# A nanobody against a Marinobacter ArsR regulator, swap by swap

The starting design is a nanobody (VHH) that sits across a largely hydrophobic helix of an ArsR family transcriptional regulator from an unclassified Marinobacter. The target sequence may cover just one domain of the protein.

Target: MKKEAPAATAKRLRKYITPRHRRLIVALLIGPLPRETADRVAGASNSPHYIRDLRDKFHLNIYTERVERIDRDGHSTRPGIYHLQADSRELAELLISSALPDWPTPDDDTRG

Starting nanobody: QVQLQESGGGLVQAGGSLRLSCAASGNISKNKVYGWYRQAPGKERELVAGILSSGNTAYADSVKGRFTISRDNAKNTVYLQMNSLKPEDTAVYYCAVRDLRRSPTLGDPFYWGQGTQVTVSS

This is the structural model for those sequences.
């Protein structure tokens, strides 16, 4: 079984990133993302579909934190809050950097 | 404990500019992500801009080209330069920081500022 480096994975998969996926990745990189907020960020009422894509197709480790509450029908529910895991931060950044990854600047040449 | 101190809000005429600042203090790592969010009356809080640990920036479409996020790592401070302000930019603006040093099992701690009011009059 082979493990691909994040840069190679991103180069292969970046072309499949849609604007909705990109908005979700950016939001996840910035902070915790409640399911209701994810719907707004994606611009669709089916944000769990895009989160599943991020996990399954784009290989991002996204942890779902459960917060218990009672829904309008009286049932206990645990709505999710999505957290991008630390081991996926590099891949996530590479996936959304379509404008910058191939754009060497003088500052890139000074990187240690 | 991390505290965020926002400044720079106020009342400005449409077409004007404001610069928001947010200084992070306390036990925070060098590896962090800053965000600016805003919440208008009757609306949900929305992401406006973020600056990632790599230095890469991202913007909501509604502010792209008008707002610029930047940071000063030596001061643990993030800025939002807001130009060409419109009445629809009226909101409470919150800075936020995600501390990237935490282990995967604890998640990354996330801290909000108290918010600063920006009001854009026509």
């Amino acid at each position: 079984m082979k493990k691909e480096a994040p840069a190679a994975t991103a180069k292969r998969l970046r072309k499949y990133i849609t604007p909705r996926h990109r908005r979700l990745i950016v939001a996840l990189l910035i902070g915790p993302l409640p399911r209701e907020t994810a719907d707004r960020v994606a611009g669709a009422s089916n944000s769990p579909h895009y989160i599943r894509d991020l996990r399954d197709k784009f290989h991002l480790n996204i942890y779902t934190e459960r917060v218990e509450r009672i829904d309008r029908d009286g049932h206990s529910t645990r709505p999710g809050i999505y957290h991008l895991q630390a081991d996926s931060r590099e891949l996530a950044e590479l996936l959304i950097s379509s404008a910058l990854p191939d754009w060497p600047t003088p500052d890139d040449d000074t990187r240690g | 404990q991390v505290q965020l101190q926002e400044s720079g809000g106020g009342l400005v005429q449409a077409g004007g500019s404001l610069r928001l600042s947010c200084a992070a203090s306390g036990n925070i790592s060098k590896n962090k992500v800053y965000g600016w969010y805003r919440q208008a009356p009757g609306k949900e809080r929305e992401l406006v801009a973020g600056i990632l640990s790599s230095g890469n920036t991202a913007y909501a479409d509604s502010v792209k080209g008008r707002f610029t996020i930047s940071r000063d790592n030596a001061k643990n401070t993030v800025y939002l330069q807001m130009n060409s302000l419109k009445p629809e930019d009226t909101a409470v603006y919150y800075c936020a920081v995600r501390d990237l040093r935490r282990s995967p099992t604890l998640g990354d701690p996330f801290y909000w500022g108290q918010g600063t009011q920006v009001t854009v009059s026509s």

All structures and changes in binding here are computed, not measured. Numbering runs sequentially along each chain and follows no antibody scheme.

The nanobody's Val33, Leu47, Leu52 and Ala58 cover the target helix at Val26, Ala27, Leu29 and Ile30. From CDR3, Arg98 hydrogen-bonds to the target backbone at Leu28 and Leu29, while Phe110 rests on the loop that follows, at Gly31 and Pro32. On another helix, the target's Arg89 lies against the nanobody's Leu100 and forms a salt bridge with its Asp108.

Each candidate makes one or more swaps in the template, the best nanobody so far, and is compared with it.

## CDR2 and the contacts around the target's Arg89

The first candidate combines p.Lys30Ser and p.Leu100Arg. Lys30, in CDR1, has no lasting contact with the target, while Leu100 leans on the target's Arg89. The prediction flags a possible affinity loss, and the template stays. No reliable pose emerges, so contacts cannot explain the result or separate the swaps.

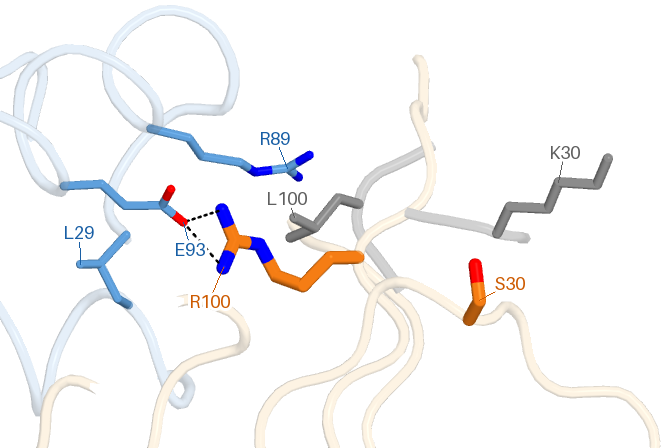
The swaps p.Leu100Arg and p.Lys30Ser with target Leu29, Arg89 and Glu93, showing old side chains in gray, new ones in orange and target residues in blue. Each close-up shows one of several predicted models, with close polar atoms joined by dashes; only those that persist from model to model count as bonds in the text.

In CDR2, p.Ser54Arg replaces a serine with no regular target contact, and p.Ala58Trp replaces the alanine on the target's Val26. For binding, the pair is predicted to be detrimental. Arg54 only grazes the target's Glu93, while Trp58 spreads over its Val26, Ile30 and Val41. The indole may be too bulky despite its reach, though either swap could be responsible.

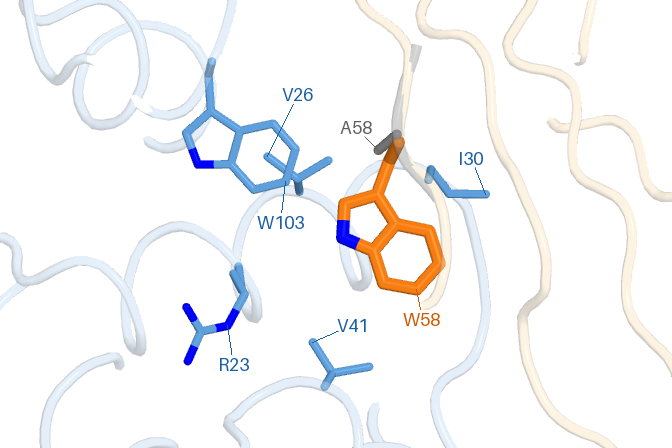
The swap p.Ala58Trp near target Arg23, Val26, Ile30 and Val41, with the old binder laid onto the new pose.

Next come p.Leu52Glu and p.Ala58Gly, at the residues touching the target's Leu29 and Val26, respectively. With these swaps, computed binding comes out far weaker than for the template, and without a dependable pose. A carboxylate against a hydrophobic patch and the loss of a packing methyl are both plausible costs.

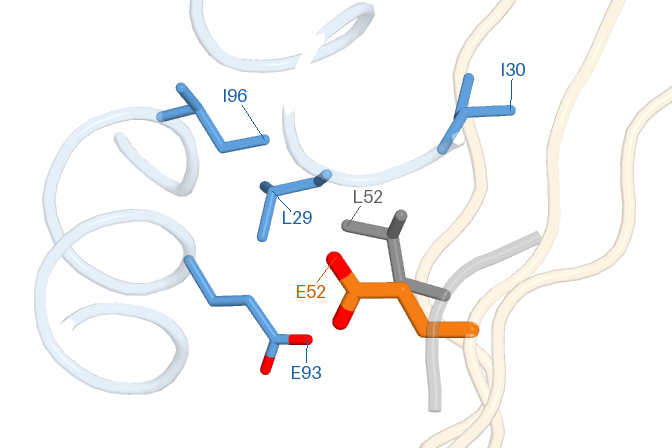
The swap p.Leu52Glu, laid onto the earlier pose near target Leu29, Ile30, Glu93 and Ile96.

The single swap p.Asp108Asn changes the salt-bridge partner of the target's Arg89. Predicted binding is severely impaired, and the complex has no convincing arrangement. Asparagine keeps nearly the same shape as aspartate, so the missing negative charge is the likely cause.

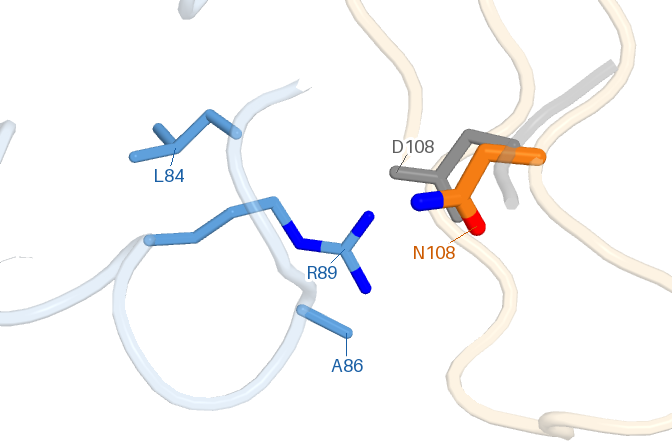
The swap p.Asp108Asn, laid onto the earlier pose near target Leu84, Ala86 and Arg89.

## The surface over the target's Val26 and Ile30

Gly35 brushes the target's Ile30, and p.Gly35Asp gives it an acidic side chain. Given this swap, the model would expect greatly diminished binding. It finds no trustworthy pose. There is probably little room here, and burying a charge beside isoleucine would add to the cost.

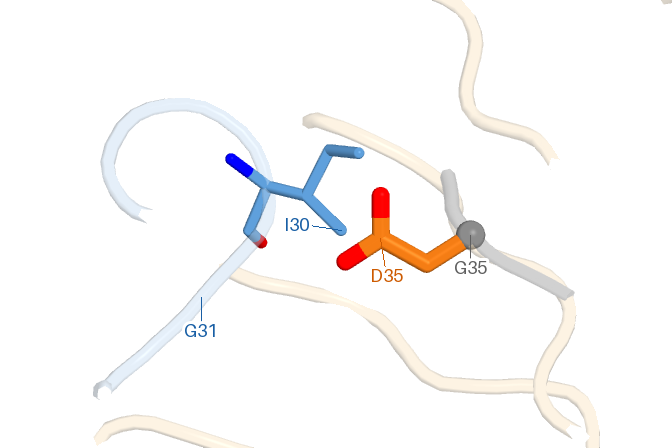
The swap p.Gly35Asp, laid onto the earlier pose near target Ile30 and Gly31.

Another candidate joins p.Ala58Val, at the contact with the target's Val26, to p.Leu100Arg, at the contact with its Arg89. Next to the template, this variant is predicted to bind better, and both swaps carry forward.

The pose shifts. Val58 fits against the target's Arg23, Val26 and Ala27, while Arg100 forms a salt bridge with its Glu93 and still lies along Arg89 despite their shared charge. The nanobody's Leu52 gains target Val26, its Arg101 makes a backbone hydrogen bond to target Arg89, its Leu47 loses target Ile30, and its Lys64 nears the like-charged target Arg23. Fuller packing and the new ion pair may both help, but Arg100 also appeared in the first candidate, so it is no guarantee by itself.

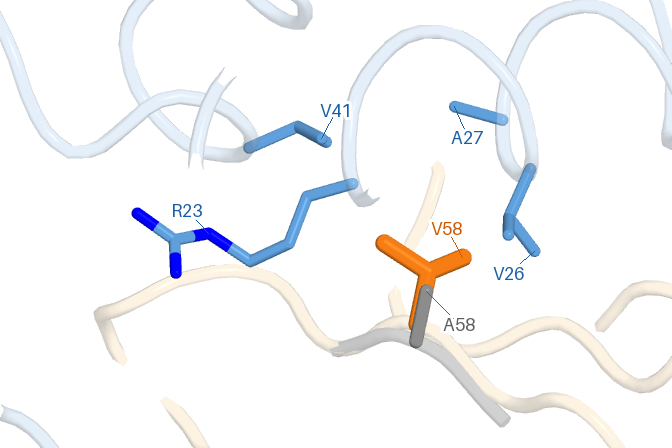
The swap p.Ala58Val near target Arg23, Val26, Ala27 and Val41, with the old binder laid onto the new pose.

Now p.Val33Ala trims a side chain resting on the target's Ile30, and p.Gly107Ser changes a residue that skims its Ala86. The prediction flags a possible affinity gain, and this pair joins the template. Ala33 still meets Ile30, Ser107 lightly touches the target's Arg89, and the nanobody's Arg98 loses its hydrogen bond to target Leu28. Alanine may let the helix settle more comfortably, but the contacts offer no clear explanation and neither swap is tested alone.

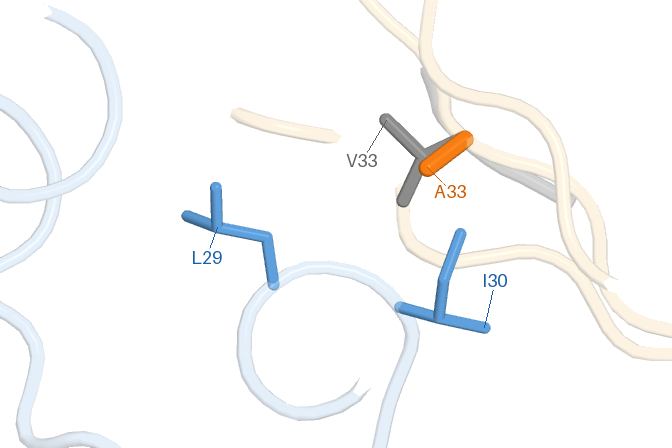
The swap p.Val33Ala beside target Leu29 and Ile30.

## CDR3 and its neighbors along the helix

The swaps p.Thr105Ile and p.Leu106Met alter CDR3 residues that graze the target's Ala86, with Leu106 also brushing its Arg89. For binding, the pair is predicted to be neutral, so the template stands. Both new side chains merely skim Ala86, probably too lightly for their hydrophobic surface to count.

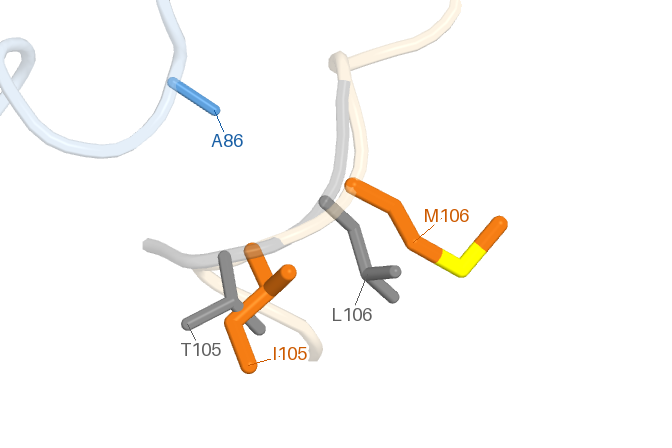
The swaps p.Leu106Met and p.Thr105Ile near target Ala86.

Back in CDR2, p.Val58Asn replaces the valine nestled against the target's Arg23 and Val26. With this swap, computed binding comes out much weaker than for the template. Asn58 keeps the Val26 contact and hydrogen-bonds to the backbone of Arg23. Elsewhere, the nanobody's Ala33 leaves target Ile30 and its Asp61 loses a backbone hydrogen bond with target Arg40, although its Leu47, Arg98 and Leu106 pick up contacts. A polar amide seems a poor substitute for compact hydrophobic packing here.

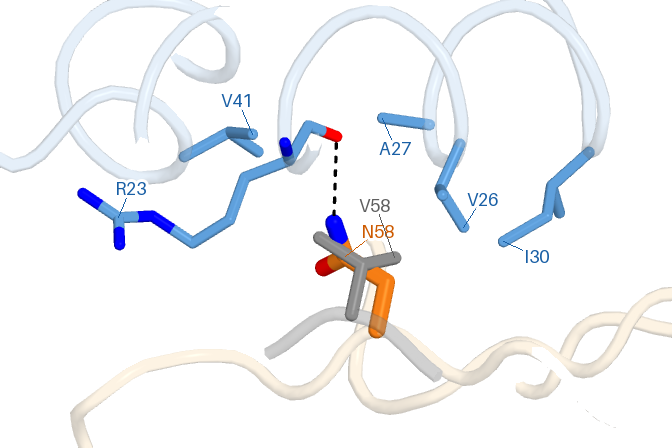
The swap p.Val58Asn among target Arg23, Val26, Ala27, Ile30 and Val41.

In the template, Arg98 lies against the target's Ile30, hydrogen-bonds to that residue's backbone and sits near the like-charged target Arg89. Under p.Arg98Gln, predicted binding is impaired. Gln98 makes only glancing contact with the target's Leu29, Ile30 and Gly31. It sheds the charge, but perhaps still takes up space without giving a useful interaction in return.

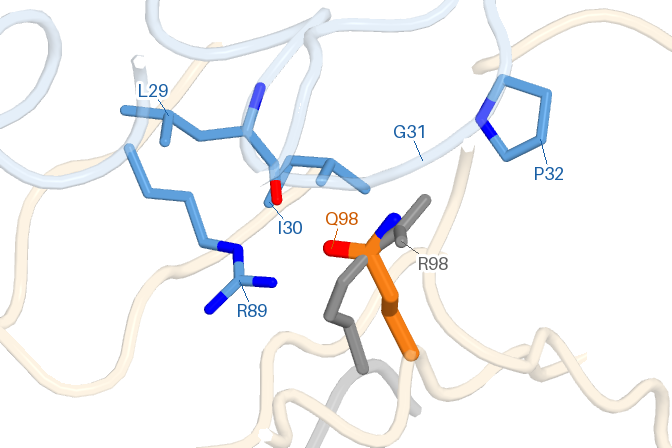
The swap p.Arg98Gln near target Leu29, Ile30, Gly31, Pro32 and Arg89.

The next candidate pairs p.Lys30Ser, at a position with no persistent target contact, with p.Leu106Ala, where leucine brushes the target's Ala86 and Arg89. The model would expect essentially unaltered binding, and neither swap is kept. Ser30 stays out of contact, Ala106 grazes Ala86, and the nanobody's Arg98 regains its bond to the backbone of target Leu28. Neither replaced side chain appears to contribute much.

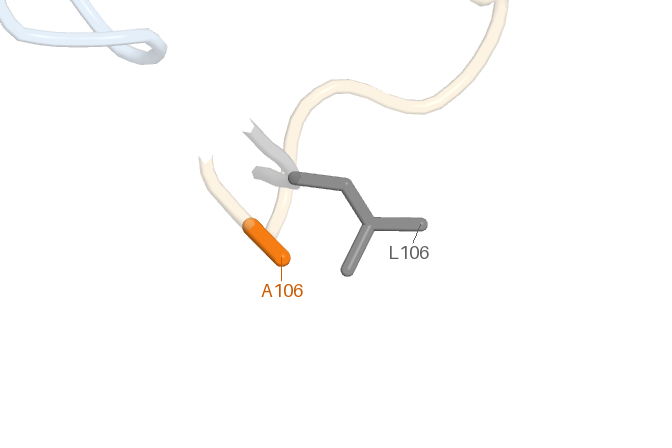
The swap p.Leu106Ala, with no target residue close enough to be drawn.

At the same lightly touching leucine, p.Leu106Pro introduces a ring that constrains the backbone. This variant is predicted to bind about as well as the template, which stays. Pro106 just reaches the target's Ala86. With methionine, alanine and proline all tolerated, this position looks peripheral.

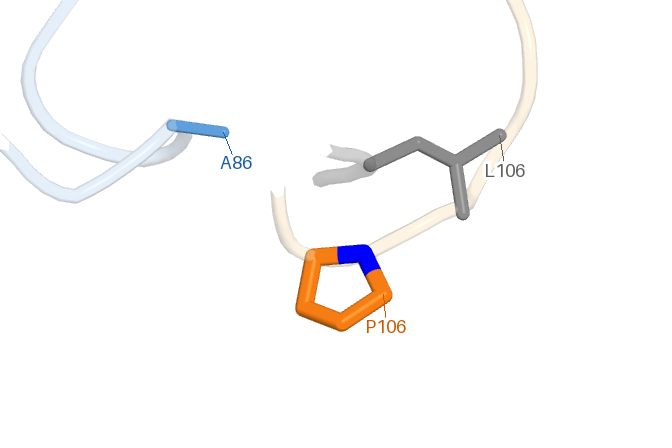
The swap p.Leu106Pro near target Ala86.

Then p.Asn56Ile changes a CDR2 residue resting on the target's Ile96, while p.Arg98Val replaces the arginine bonded to the backbone of its Ile30. The prediction flags a possible affinity loss, and a large one. Ile56 still meets Ile96, and Val98 touches Ile30 without the hydrogen bond. The nanobody's Arg100 gains a bond to the backbone of target Leu29, but its Ala33 loses Ile30. The branched side chains may disturb how the helix is seated, though their effects cannot be separated.

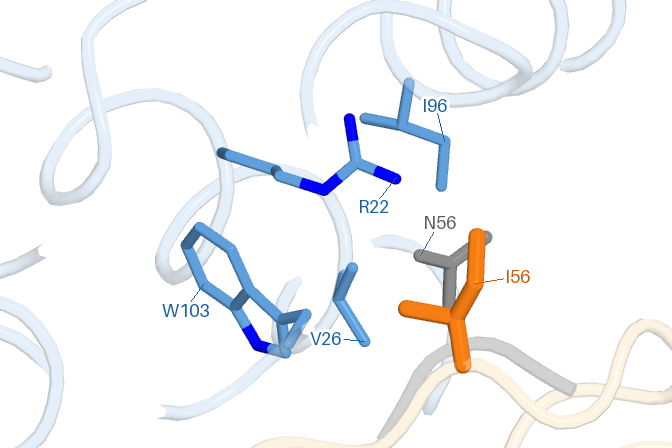
The swap p.Asn56Ile near target Arg22, Val26, Ile96 and Trp103.

## Around the target's Ile30, Gly31 and Pro32

The nanobody's Tyr34 has only a faint contact with the target's Ile30. For binding, p.Tyr34Leu is predicted to be detrimental. Leu34 touches Ile30 just as faintly, and the nanobody's Tyr37 gains contact with it, so the interface does not explain the result. The aromatic ring may help support the nanobody's own loops.

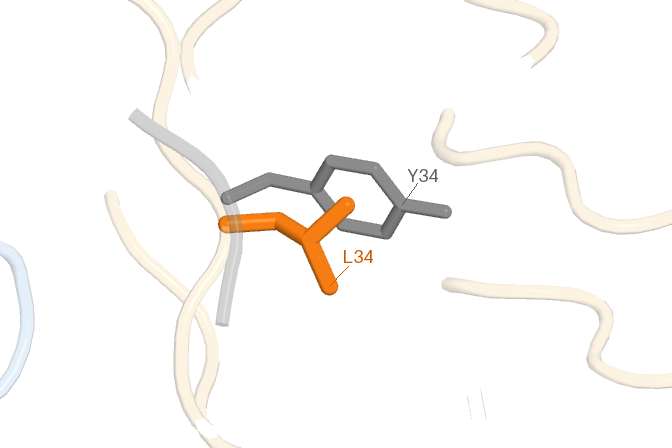
The swap p.Tyr34Leu, with no target residue near enough to be drawn.

Gly50, at the start of CDR2, also grazes the target's Ile30. With p.Gly50Lys, computed binding comes out far weaker than for the template, and no credible pose remains. A long, charged side chain probably intrudes on space the target helix needs.

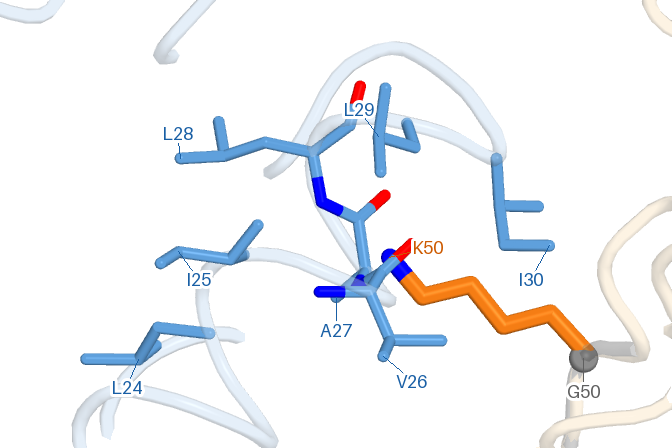
The swap p.Gly50Lys, laid onto the earlier pose near the target stretch from Leu24 to Ile30.

The combination of p.Gly50Leu and p.Arg98Ser changes that same glycine and the arginine that grips the target's Ile30. Predicted binding is badly impaired, again without a reliable pose. Leucine might crowd the helix even without a charge, but this candidate alone cannot distinguish that from the effect of replacing arginine.

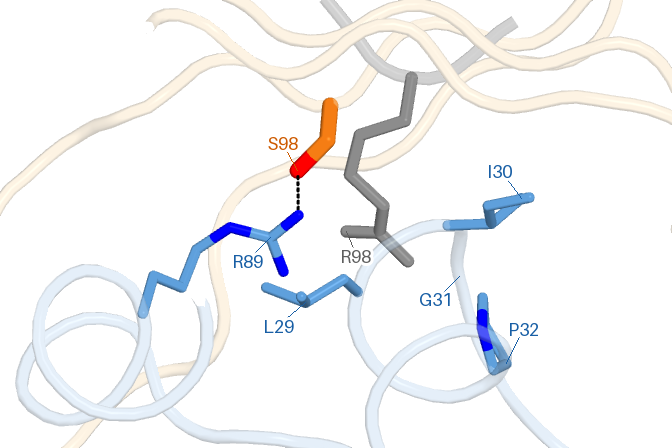
The swap p.Arg98Ser near target Leu29, Ile30, Gly31, Pro32 and Arg89.

In CDR3, p.Pro104Arg changes a residue skimming the target's Ala86 and Asp87, and p.Phe110Asn replaces the ring on its Gly31 and Pro32. The model would expect sharply diminished binding. The pose shifts, Arg104 only brushes Ala86, Asn110 holds no lasting contact, and the salt bridge from the nanobody's Asp108 to target Arg89 disappears. Aromatic rings pack well against glycine and proline, so losing this one is a plausible cause, though removing Pro104 could also reshape CDR3.

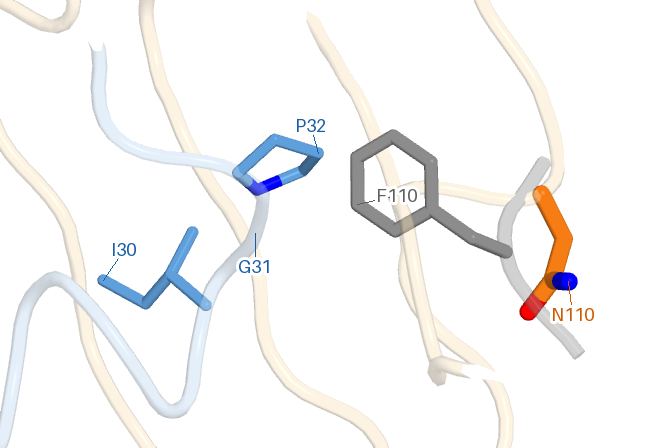
The swap p.Phe110Asn beside target Ile30, Gly31 and Pro32.

The swaps p.Tyr34Val and p.Gly35Met change neighbors that both lightly touch the target's Ile30. Next to the template, this variant is predicted to bind far worse, with no well-defined pose. That fits the earlier single swaps at both positions: the tyrosine may provide support, and the glycine may provide room.

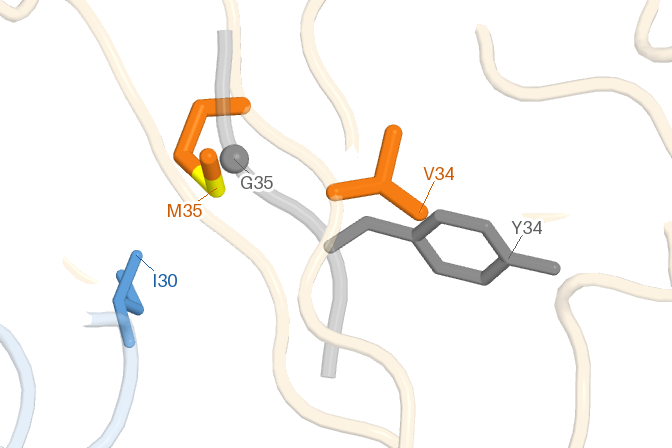
The swaps p.Gly35Met and p.Tyr34Val near target Ile30.

On its own, p.Arg98Ser shortens the side chain that bonds to the target's Ile30 and lies near its Arg89. The prediction flags a possible affinity gain, and this candidate becomes the template. Ser98 only brushes the target's Leu29 and Ile30, giving up both the hydrogen bond and the nearby like charge. Charge relief cannot be the whole explanation, since glutamine and valine are neutral too, so serine's small size probably matters. The result also points to p.Gly50Leu as the problem in the earlier pairing.

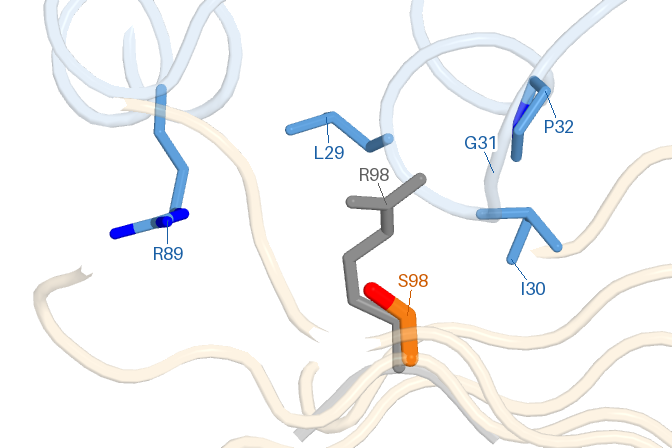
The swap p.Arg98Ser among target Leu29, Ile30, Gly31, Pro32 and Arg89.

## What this target wants from a binder

The best design carries p.Val33Ala, p.Ala58Val, p.Arg98Ser, p.Leu100Arg and p.Gly107Ser. It is predicted to bind far better than the starting nanobody, with a confidently modelled interface.

Final nanobody: QVQLQESGGGLVQAGGSLRLSCAASGNISKNKAYGWYRQAPGKERELVAGILSSGNTVYADSVKGRFTISRDNAKNTVYLQMNSLKPEDTAVYYCAVSDRRRSPTLSDPFYWGQGTQVTVSS

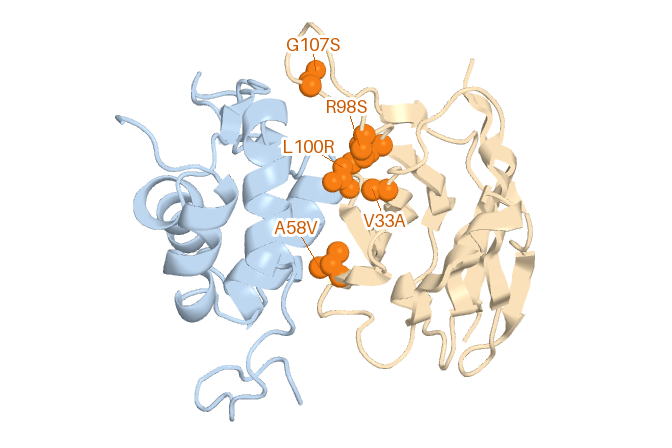
The final complex, with the target in pale blue, the nanobody in pale orange and side chains that differ from the start as orange spheres.

The predictions favor a hydrophobic surface that leaves room for the target helix from Val26 to Ile30. The nanobody supplies it with Leu47, Leu52 and a compact, nonpolar Val58, alongside small residues at Ala33, Gly35, Gly50 and Ser98. They also favor keeping its Tyr34, and its aromatic Phe110 over the target's Gly31 and Pro32.

Around that core, the favored design matches charges. The clearest case is the nanobody's Asp108 with target Arg89. Its Arg100 also pairs with target Glu93 and its framework Glu46 with target Arg40, while its Asn56 hydrogen-bonds to target Arg22, though none of these is tested in isolation. Nanobody position 106 tolerates varied side chains, and positions 30 and 105 appear to offer little.

The predictions argue against filling the space at the nanobody's Gly35 or Gly50, neutralizing its Asp108, or putting polar groups on the hydrophobic contacts at its positions 52, 58 and 110, with 58 the best supported. They favor a comfortable fit around the target helix, even at the price of a hydrogen bond.